# Swapping residues in a nanobody against 5388_t:CDS:1

The target is 5388_t:CDS:1, from Ambispora.

Target sequence, possibly one domain of the protein: MSFRLPYLLPIVTLIHSPTCATSIKALNILKSAKTASLDAFDIDIIDCTQQEVTKDQLVTIAEYLGNDFKQVLKKSSEDINSTVVQEKNTQNRSHEKIGEEFMPKTVDQFVNLVKGNPWSLRPPILVDWNKGHAMAVRQPEKINDFLIDLGYMRK

Starting nanobody, numbered sequentially along the chain: QVQLVESGGGSVQAGGSLRLSCAASGSISSIDAMGWFRQAPGKEREGVAALIPDVDYTYYADSVKGRFTVSLDNAKNTVYLQMNSLKPEDTALYYCAATTNLEDDILDPDSYSYWGQGTQVTVSA

This is the structural model for those sequences.
Amino acid sequence: MSFRLPYLLPIVTLIHSPTCATSIKALNILKSAKTASLDAFDIDIIDCTQQEVTKDQLVTIAEYLGNDFKQVLKKSSEDINSTVVQEKNTQNRSHEKIGEEFMPKTVDQFVNLVKGNPWSLRPPILVDWNKGHAMAVRQPEKINDFLIDLGYMRK
Amino acid sequence: QVQLVESGGGSVQAGGSLRLSCAASGSISSIDAMGWFRQAPGKEREGVAALIPDVDYTYYADSVKGRFTVSLDNAKNTVYLQMNSLKPEDTALYYCAATTNLEDDILDPDSYSYWGQGTQVTVSA
């Protein structure tokens, strides 16, 4: 198997949090999949607790996710009139949520919301910028299906 | 159902070391994560260290990183917290915790379902 073409190797980007259990498991599965694929792709990690996802990246992610782009937001189930909700009685900003009335309906609203409230983005998010696919990862074991669909792993 | 029993607490002078143990029993094959938490008088319970056994992942609060080490002995179903270079600020009641379904922050006490009764650590100046 040859990974060297006249172009760069494919890159799969994980928008990641090192304290989020789902994100930790997602990264582990990605690393295992890279090995199992005989290094058919590279992994790029964006630690969303330390660096902002750019406006252009947010637009692209929302376009790839389509109707599912709300899945990458920390959404409150409470019926309140505030943009910011702490879901539990905690002083930790990691529990802040977007109020139901303020959930974006368009990509532009989504981008503006996340740029104004970077904490509102819910990792992990898996993105292939070149093939135009994204996944809001909720069940990390489904990452293998995503990679198979991209052609990086065999069934 | 998971039962957790801590031991190993005590008094030590600053700069000293202690090793806490947490013996797990019951439905332990379903444990998704385990952690150590502490609560000083008048303060909220805070995460100290956590581990996810399936992926051999450990994480530490910044205040203890480099001084504390969490580990798991699968043969004894026991989690350890090795505490080195102890400071008076480490004085607290230390709790072991476990959960069978960890989706969120691994150092958030609200993410954990099963708790031990705690073991006291006192560090004198």

All structures and outcomes here were computed rather than measured, so real binding may differ.

## Y57->H and D110->S

The first mutant combined Y57->H in the binder's CDR2 loop with D110->S in CDR3. Y57 had hydrogen-bonded to the backbone of target P18 and rested against target I24, while D110 had no lasting contact.

Predicted binding was far weaker than for the starting design, and the mutant could not be placed reliably on the target. Histidine may be too short to reproduce tyrosine's hydrogen bond, though either swap could have contributed.

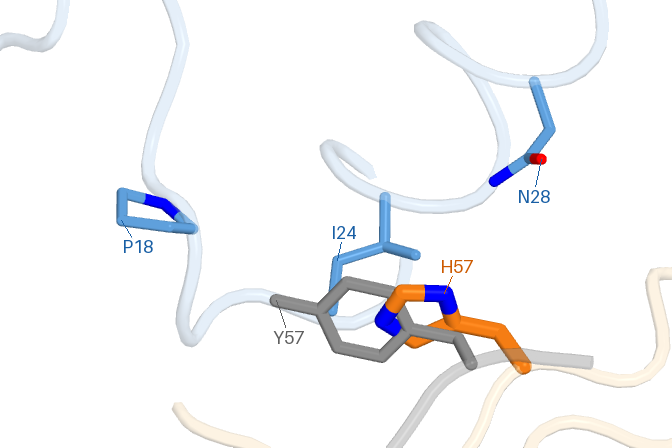
Y57->H near target P18, I24 and N28, with the old side chain in gray, the new one in orange and target residues in blue. Dashes in these pictures mark polar contacts in a single prediction; the text follows the consensus of the predictions, so the two can differ.

## Y57->V and E103->L

Again from the starting design, Y57->V replaced the tyrosine that met target P18 and I24. Alongside it, E103->L changed a CDR3 residue whose backbone hydrogen-bonded to target T22.

This mutant ranked far worse, with no trustworthy bound structure. Valine has neither tyrosine's reach nor its hydroxyl, a plausible cause, but the pairing left the effect of L103 unknown.

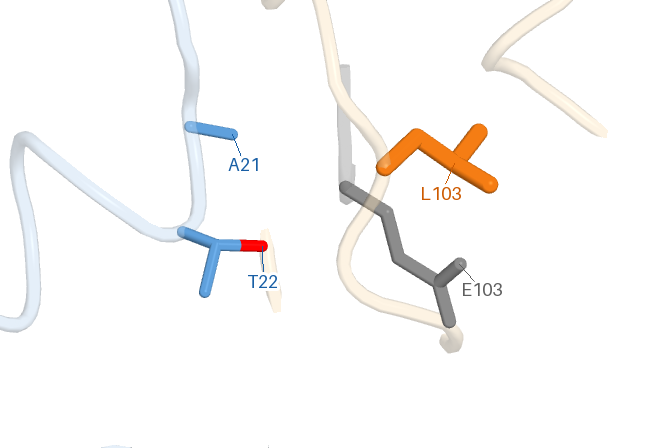
E103->L beside target A21 and T22.

## D105->N and I106->F

Both D105->N and I106->F lay in CDR3. D105 had only grazed target T19, N92 and S94. I106 had formed a backbone-to-backbone hydrogen bond with T19 and nestled against T19, A21 and I24.

The pair was predicted to bind more weakly. F106 kept those contacts and spread onto target P18 and C20, N105 bonded to the T19 backbone, and binder E103 gained a salt bridge with target R122. However, the pose shifted and binder Y57 lost its hydrogen bond to P18. The larger ring may have nudged the binder out of position, at a cost the new contacts did not repay.

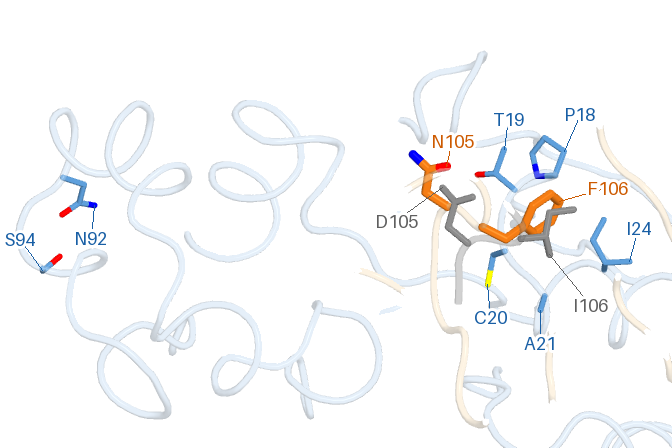
I106->F and D105->N with target P18 through A21, I24, N92 and S94.

## Y59->F

The swap Y59->F removed the hydroxyl from a CDR2 tyrosine that lay against target P18 and T19.

Predicted binding was about the same, and the starting design stayed in place. F59 still touched T19, though no longer P18, suggesting that this hydroxyl mattered little.

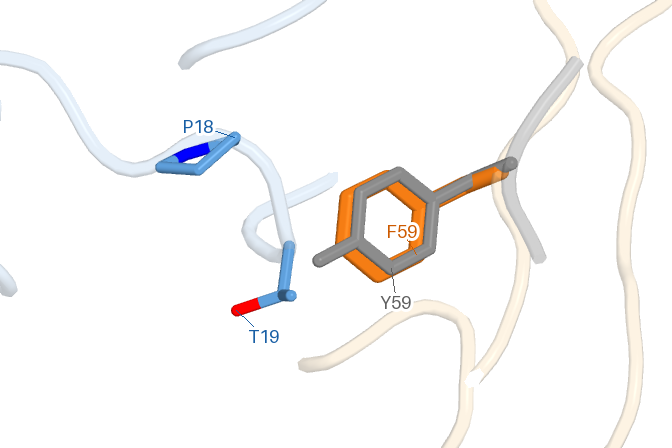
Y59->F next to target P18 and T19.

## Y57->F

Y57->F made the same chemical change at the binder tyrosine that hydrogen-bonded to target P18 and covered I24.

The mutant was predicted to bind far worse, and no dependable pose emerged. Since only the hydroxyl had been removed, its bond to the P18 backbone was probably an anchor. A backbone carbonyl at an interface is well served by a donor at just the right distance.

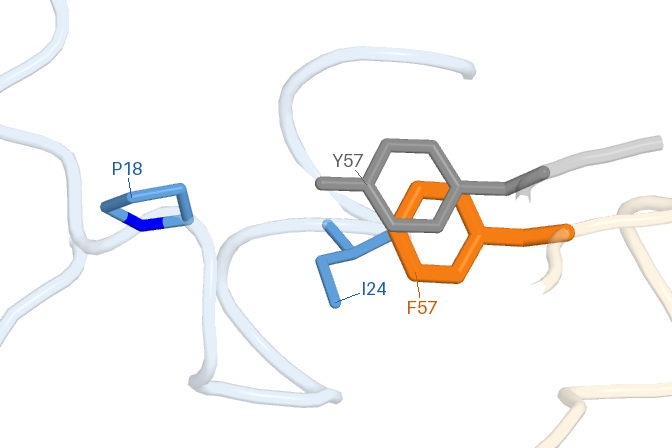
Y57->F with target P18 and I24.

## V55->N

In CDR2, V55->N put a polar amide in place of a valine that leaned on target N28.

It ranked far worse, and its position on the target was uncertain. Pairing asparagines can look attractive, but this spot seemed to prefer a compact nonpolar surface. An amide that sheds water without finding a well-aligned partner is costly.

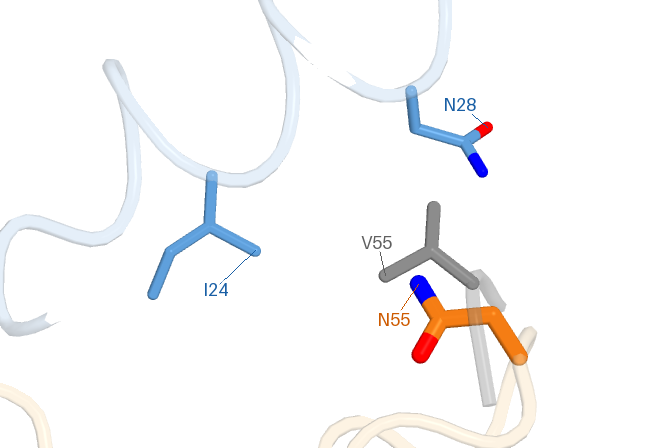
V55->N, laid onto the earlier design's pose, near target I24 and N28.

## Y57->L

With Y57->L, a purely hydrophobic side chain replaced the binder's link to target P18 and I24.

Predicted binding was much weaker, again without a reliable complex. Leucine could in principle cover I24 but cannot hydrogen-bond through its side chain, which fit the idea that hydrophobicity alone was insufficient here.

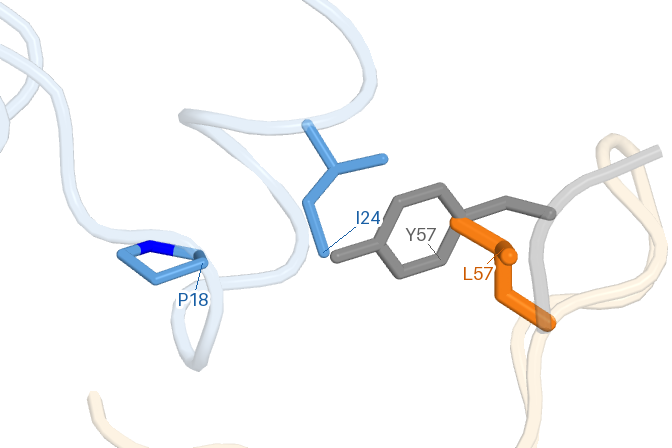
Y57->L alongside target P18 and I24.

## V55->A

V55->A trimmed the binder valine touching target N28 down to a methyl group.

The mutant ranked worse, though less severely than with asparagine. A55 only brushed target I24 and N28. Alanine likely avoided the polar penalty but was too small to fill valine's space.

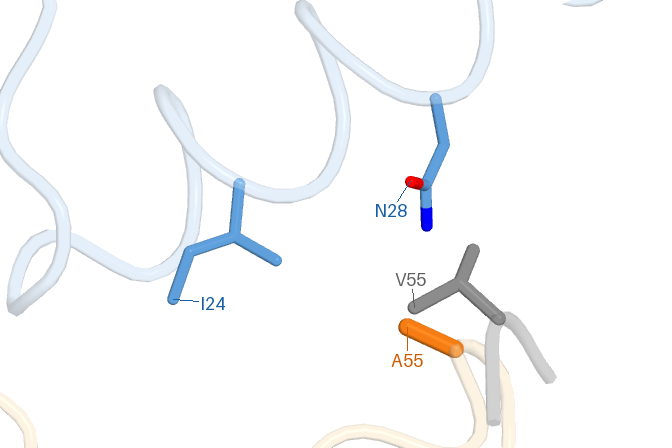
V55->A near target I24 and N28.

## A33->V

The swap A33->V enlarged a CDR1 residue that had no steady contact with the target.

This mutant was predicted to bind more tightly and became the best design so far. V33 made no steady contact either, so the contacts did not explain the gain. It may have helped support the binding loops from within.

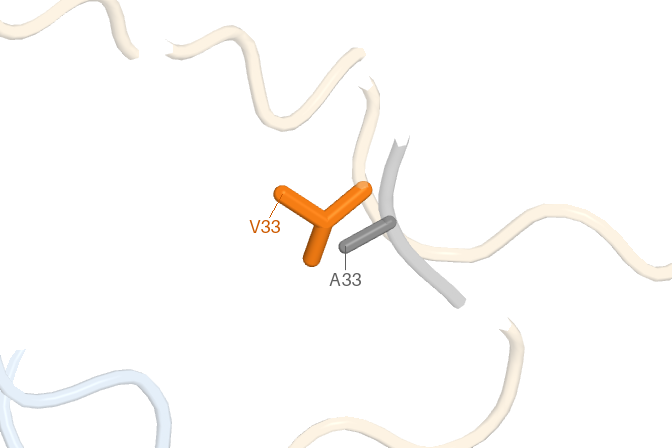
A33->V, with no target residue close enough to be drawn.

## N101->R and D105->Y

On the design carrying V33, N101->R and D105->Y introduced larger side chains into CDR3. N101 had not engaged the target, and D105 had just skimmed target T19.

The ranking was essentially unchanged, and neither swap was kept. Y105 settled against T19, R101 lightly touched target R138 and Q139, and binder D104 gained a salt bridge with target R122. Meanwhile, binder I106 lost its hold on target A21 and I24, so gains and losses may have cancelled.

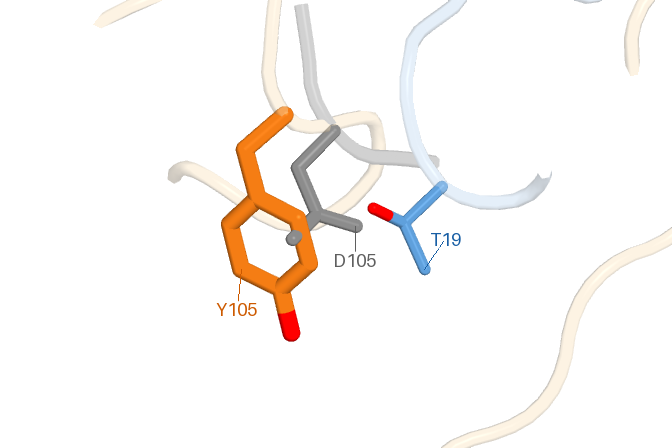
D105->Y beside target T19.

## E103->I

E103->I exchanged a charged CDR3 side chain for a branched hydrophobic one. The glutamate had hydrogen-bonded to target T22 through its backbone.

Predicted binding was stronger, making this the best design so far, with both V33 and I103. The backbone of I103 now bonded to that of target A21, a role binder D104 gave up. Binder L102 gained contact with target T22 and K25, and binder D54 formed a salt bridge with K25, although binder I106 left target I24. Isoleucine restricts backbone shape, so it may have favored a better-fitting loop.

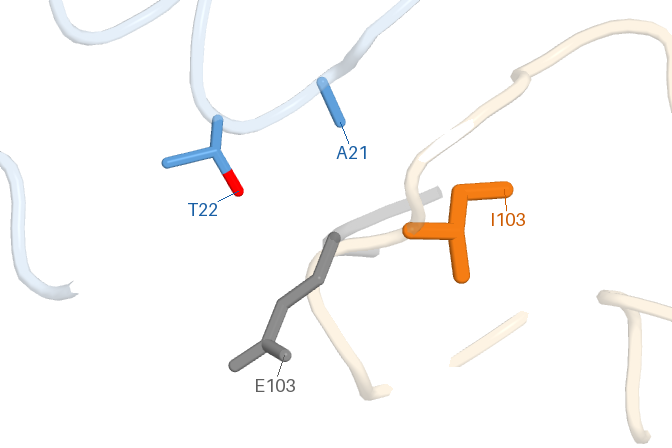
E103->I with target A21 and T22.

## D104->Y and P109->S

Next came D104->Y and P109->S, both in CDR3. In the best design so far, D104 formed a salt bridge with target R122, while P109 made no regular contact.

The result ranked far worse. Y104 only grazed target T19 and C20, and S109 stayed off the target. Binder Y59 also lost target P18, and binder L102 lost target P140. Removing the charge pair could explain the drop, but so could loosening a loop that proline had stiffened.

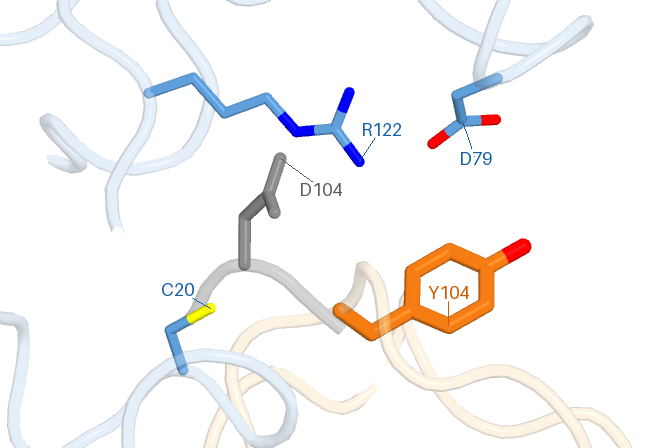
D104->Y among target C20, D79 and R122.

## I106->T and P109->T

This mutant placed threonines in CDR3 through I106->T and P109->T. I106 had been backbone-bonded to target T19 and in contact with T19 and A21, whereas P109 had no steady partner.

It was predicted to bind far more weakly. T106 kept the backbone bond and the A21 contact but no longer rested on T19, and T109 found no partner. Binder Y59 lost target P18, while binder D54 moved against target K25. The smaller, more polar residue at 106 may have fit poorly, though the lost proline was again a suspect.

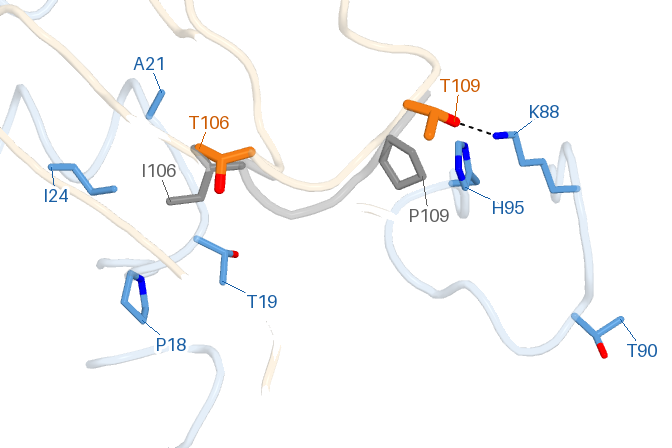
I106->T and P109->T with target P18, T19, A21, I24, K88, T90 and H95.

## I52->V and I103->R

I52->V shortened a CDR2 side chain that sat against target A21 and I24. I103->R added positive charge at the CDR3 position backbone-bonded to A21.

Together they were predicted to bind worse. V52 made only faint contact with target I24 and K25, and R103 with target C20, T22 and R138. Binder D104 took back the A21 bond and binder I106 regained I24, but binder L102 lost target T22, K25 and P140. Valine may have left a gap, and arginine may have suited the neighborhood of R138 poorly.

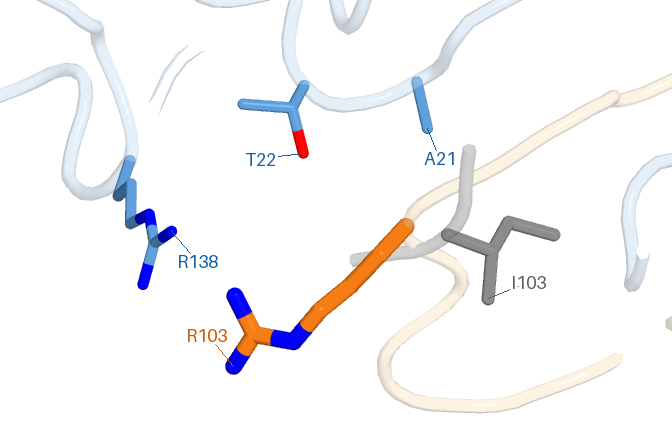
I103->R near target A21, T22 and R138.

## I28->T and I52->L

The binder's I28, in CDR1, had no persistent target contact, while its I52 touched target A21 and I24. This mutant paired I28->T with I52->L.

It ranked better and became the best design so far. L52 retained A21 and I24 and also reached target K25, while T28 stayed clear. Leucine branches farther from the backbone than isoleucine and may have fit this helix better, though neither swap was tested alone.

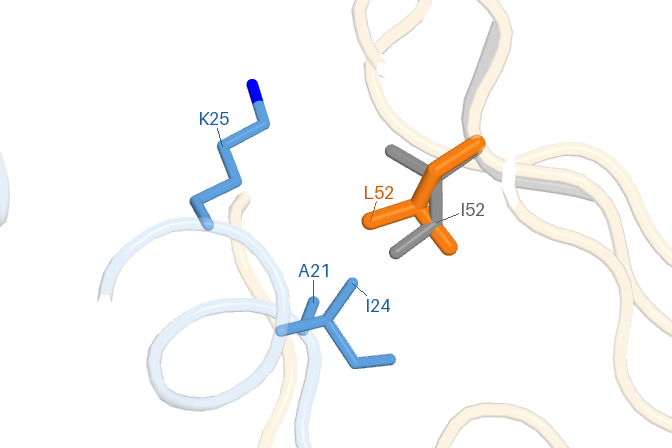
I52->L against target A21, I24 and K25.

## I106->L

With T28 and L52 carried forward, I106->L reshaped the CDR3 residue that touched target T19 and A21 and bonded to the T19 backbone.

Predicted binding was weaker. L106 kept all of that and added target I24, so the contacts did not account for the decline. Isoleucine's particular shape may have suited the loop better.

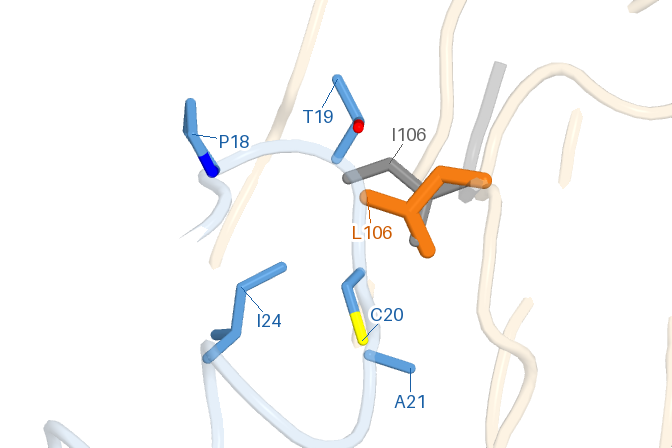
I106->L with target P18 through A21 and I24.

## Y57->N

Y57->N put a short polar side chain where the binder's tyrosine hydrogen-bonded to target P18 and lay against I24.

The mutant ranked worse. N57 still touched I24, but the P18 bond disappeared, as did the salt bridge between binder D32 and target K25. Asparagine can donate a hydrogen bond but presumably could not reach. The drop was milder than with earlier swaps here, perhaps because the rest of the binder had improved.

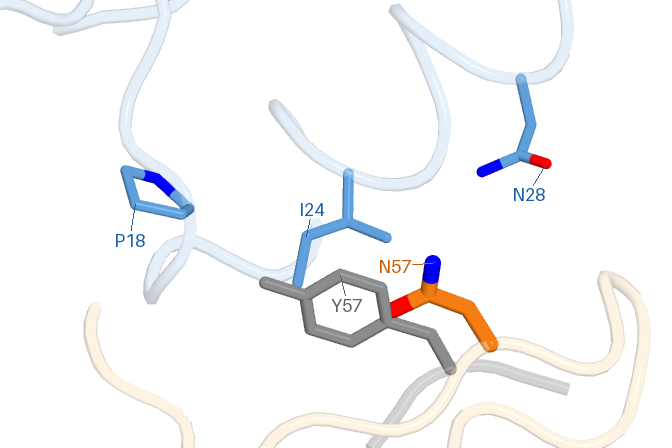
Y57->N near target P18, I24 and N28.

## What this target wants from a binder

The best design overall carried I28->T, A33->V, I52->L and E103->I. It ranked far better than the start, with a confidently predicted interface.

Final sequence: QVQLVESGGGSVQAGGSLRLSCAASGSTSSIDVMGWFRQAPGKEREGVAALLPDVDYTYYADSVKGRFTVSLDNAKNTVYLQMNSLKPEDTALYYCAATTNLIDDILDPDSYSYWGQGTQVTVSA

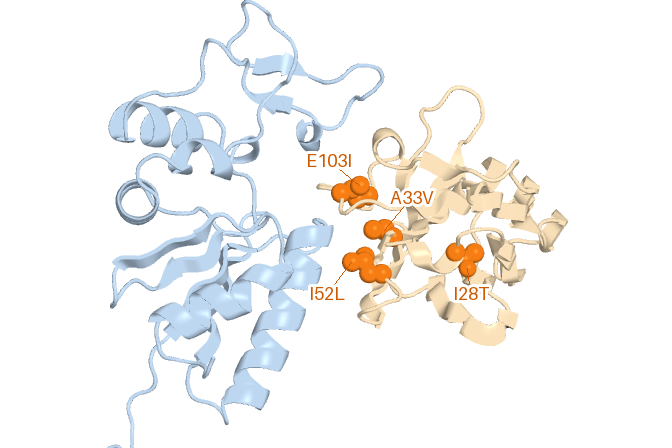
The final complex, with the target in pale blue, the binder in pale orange and side chains that differ from the start as orange spheres.

The predictions favored CDR2 and CDR3 gripping the target's P18 to C20 loop and the helix that follows. Binder position 57 needed tyrosine, probably for its reach to the P18 backbone, whereas 59 tolerated phenylalanine. Medium-sized nonpolar side chains suited the helix: binder L52 and L102 against target A21 and K25, and binder V55 against target N28. Isoleucine was preferred at binder 103 and 106, whose backbones bonded to target A21 and T19, respectively. Away from the target, binder 33 favored valine over alanine.

Acidic binder residues complemented this core in the model, with D32 and D54 pairing with target K25, D104 with R122, D105 with S94 and D108 with H95. Their individual importance was not isolated.

The predictions argued against replacing binder Y57 or I106 and against making V55 smaller or polar. On less direct evidence from paired swaps, they also discouraged shrinking position 52, putting arginine at 103, or losing D104 or P109. Extra contacts alone did not ensure stronger predicted binding.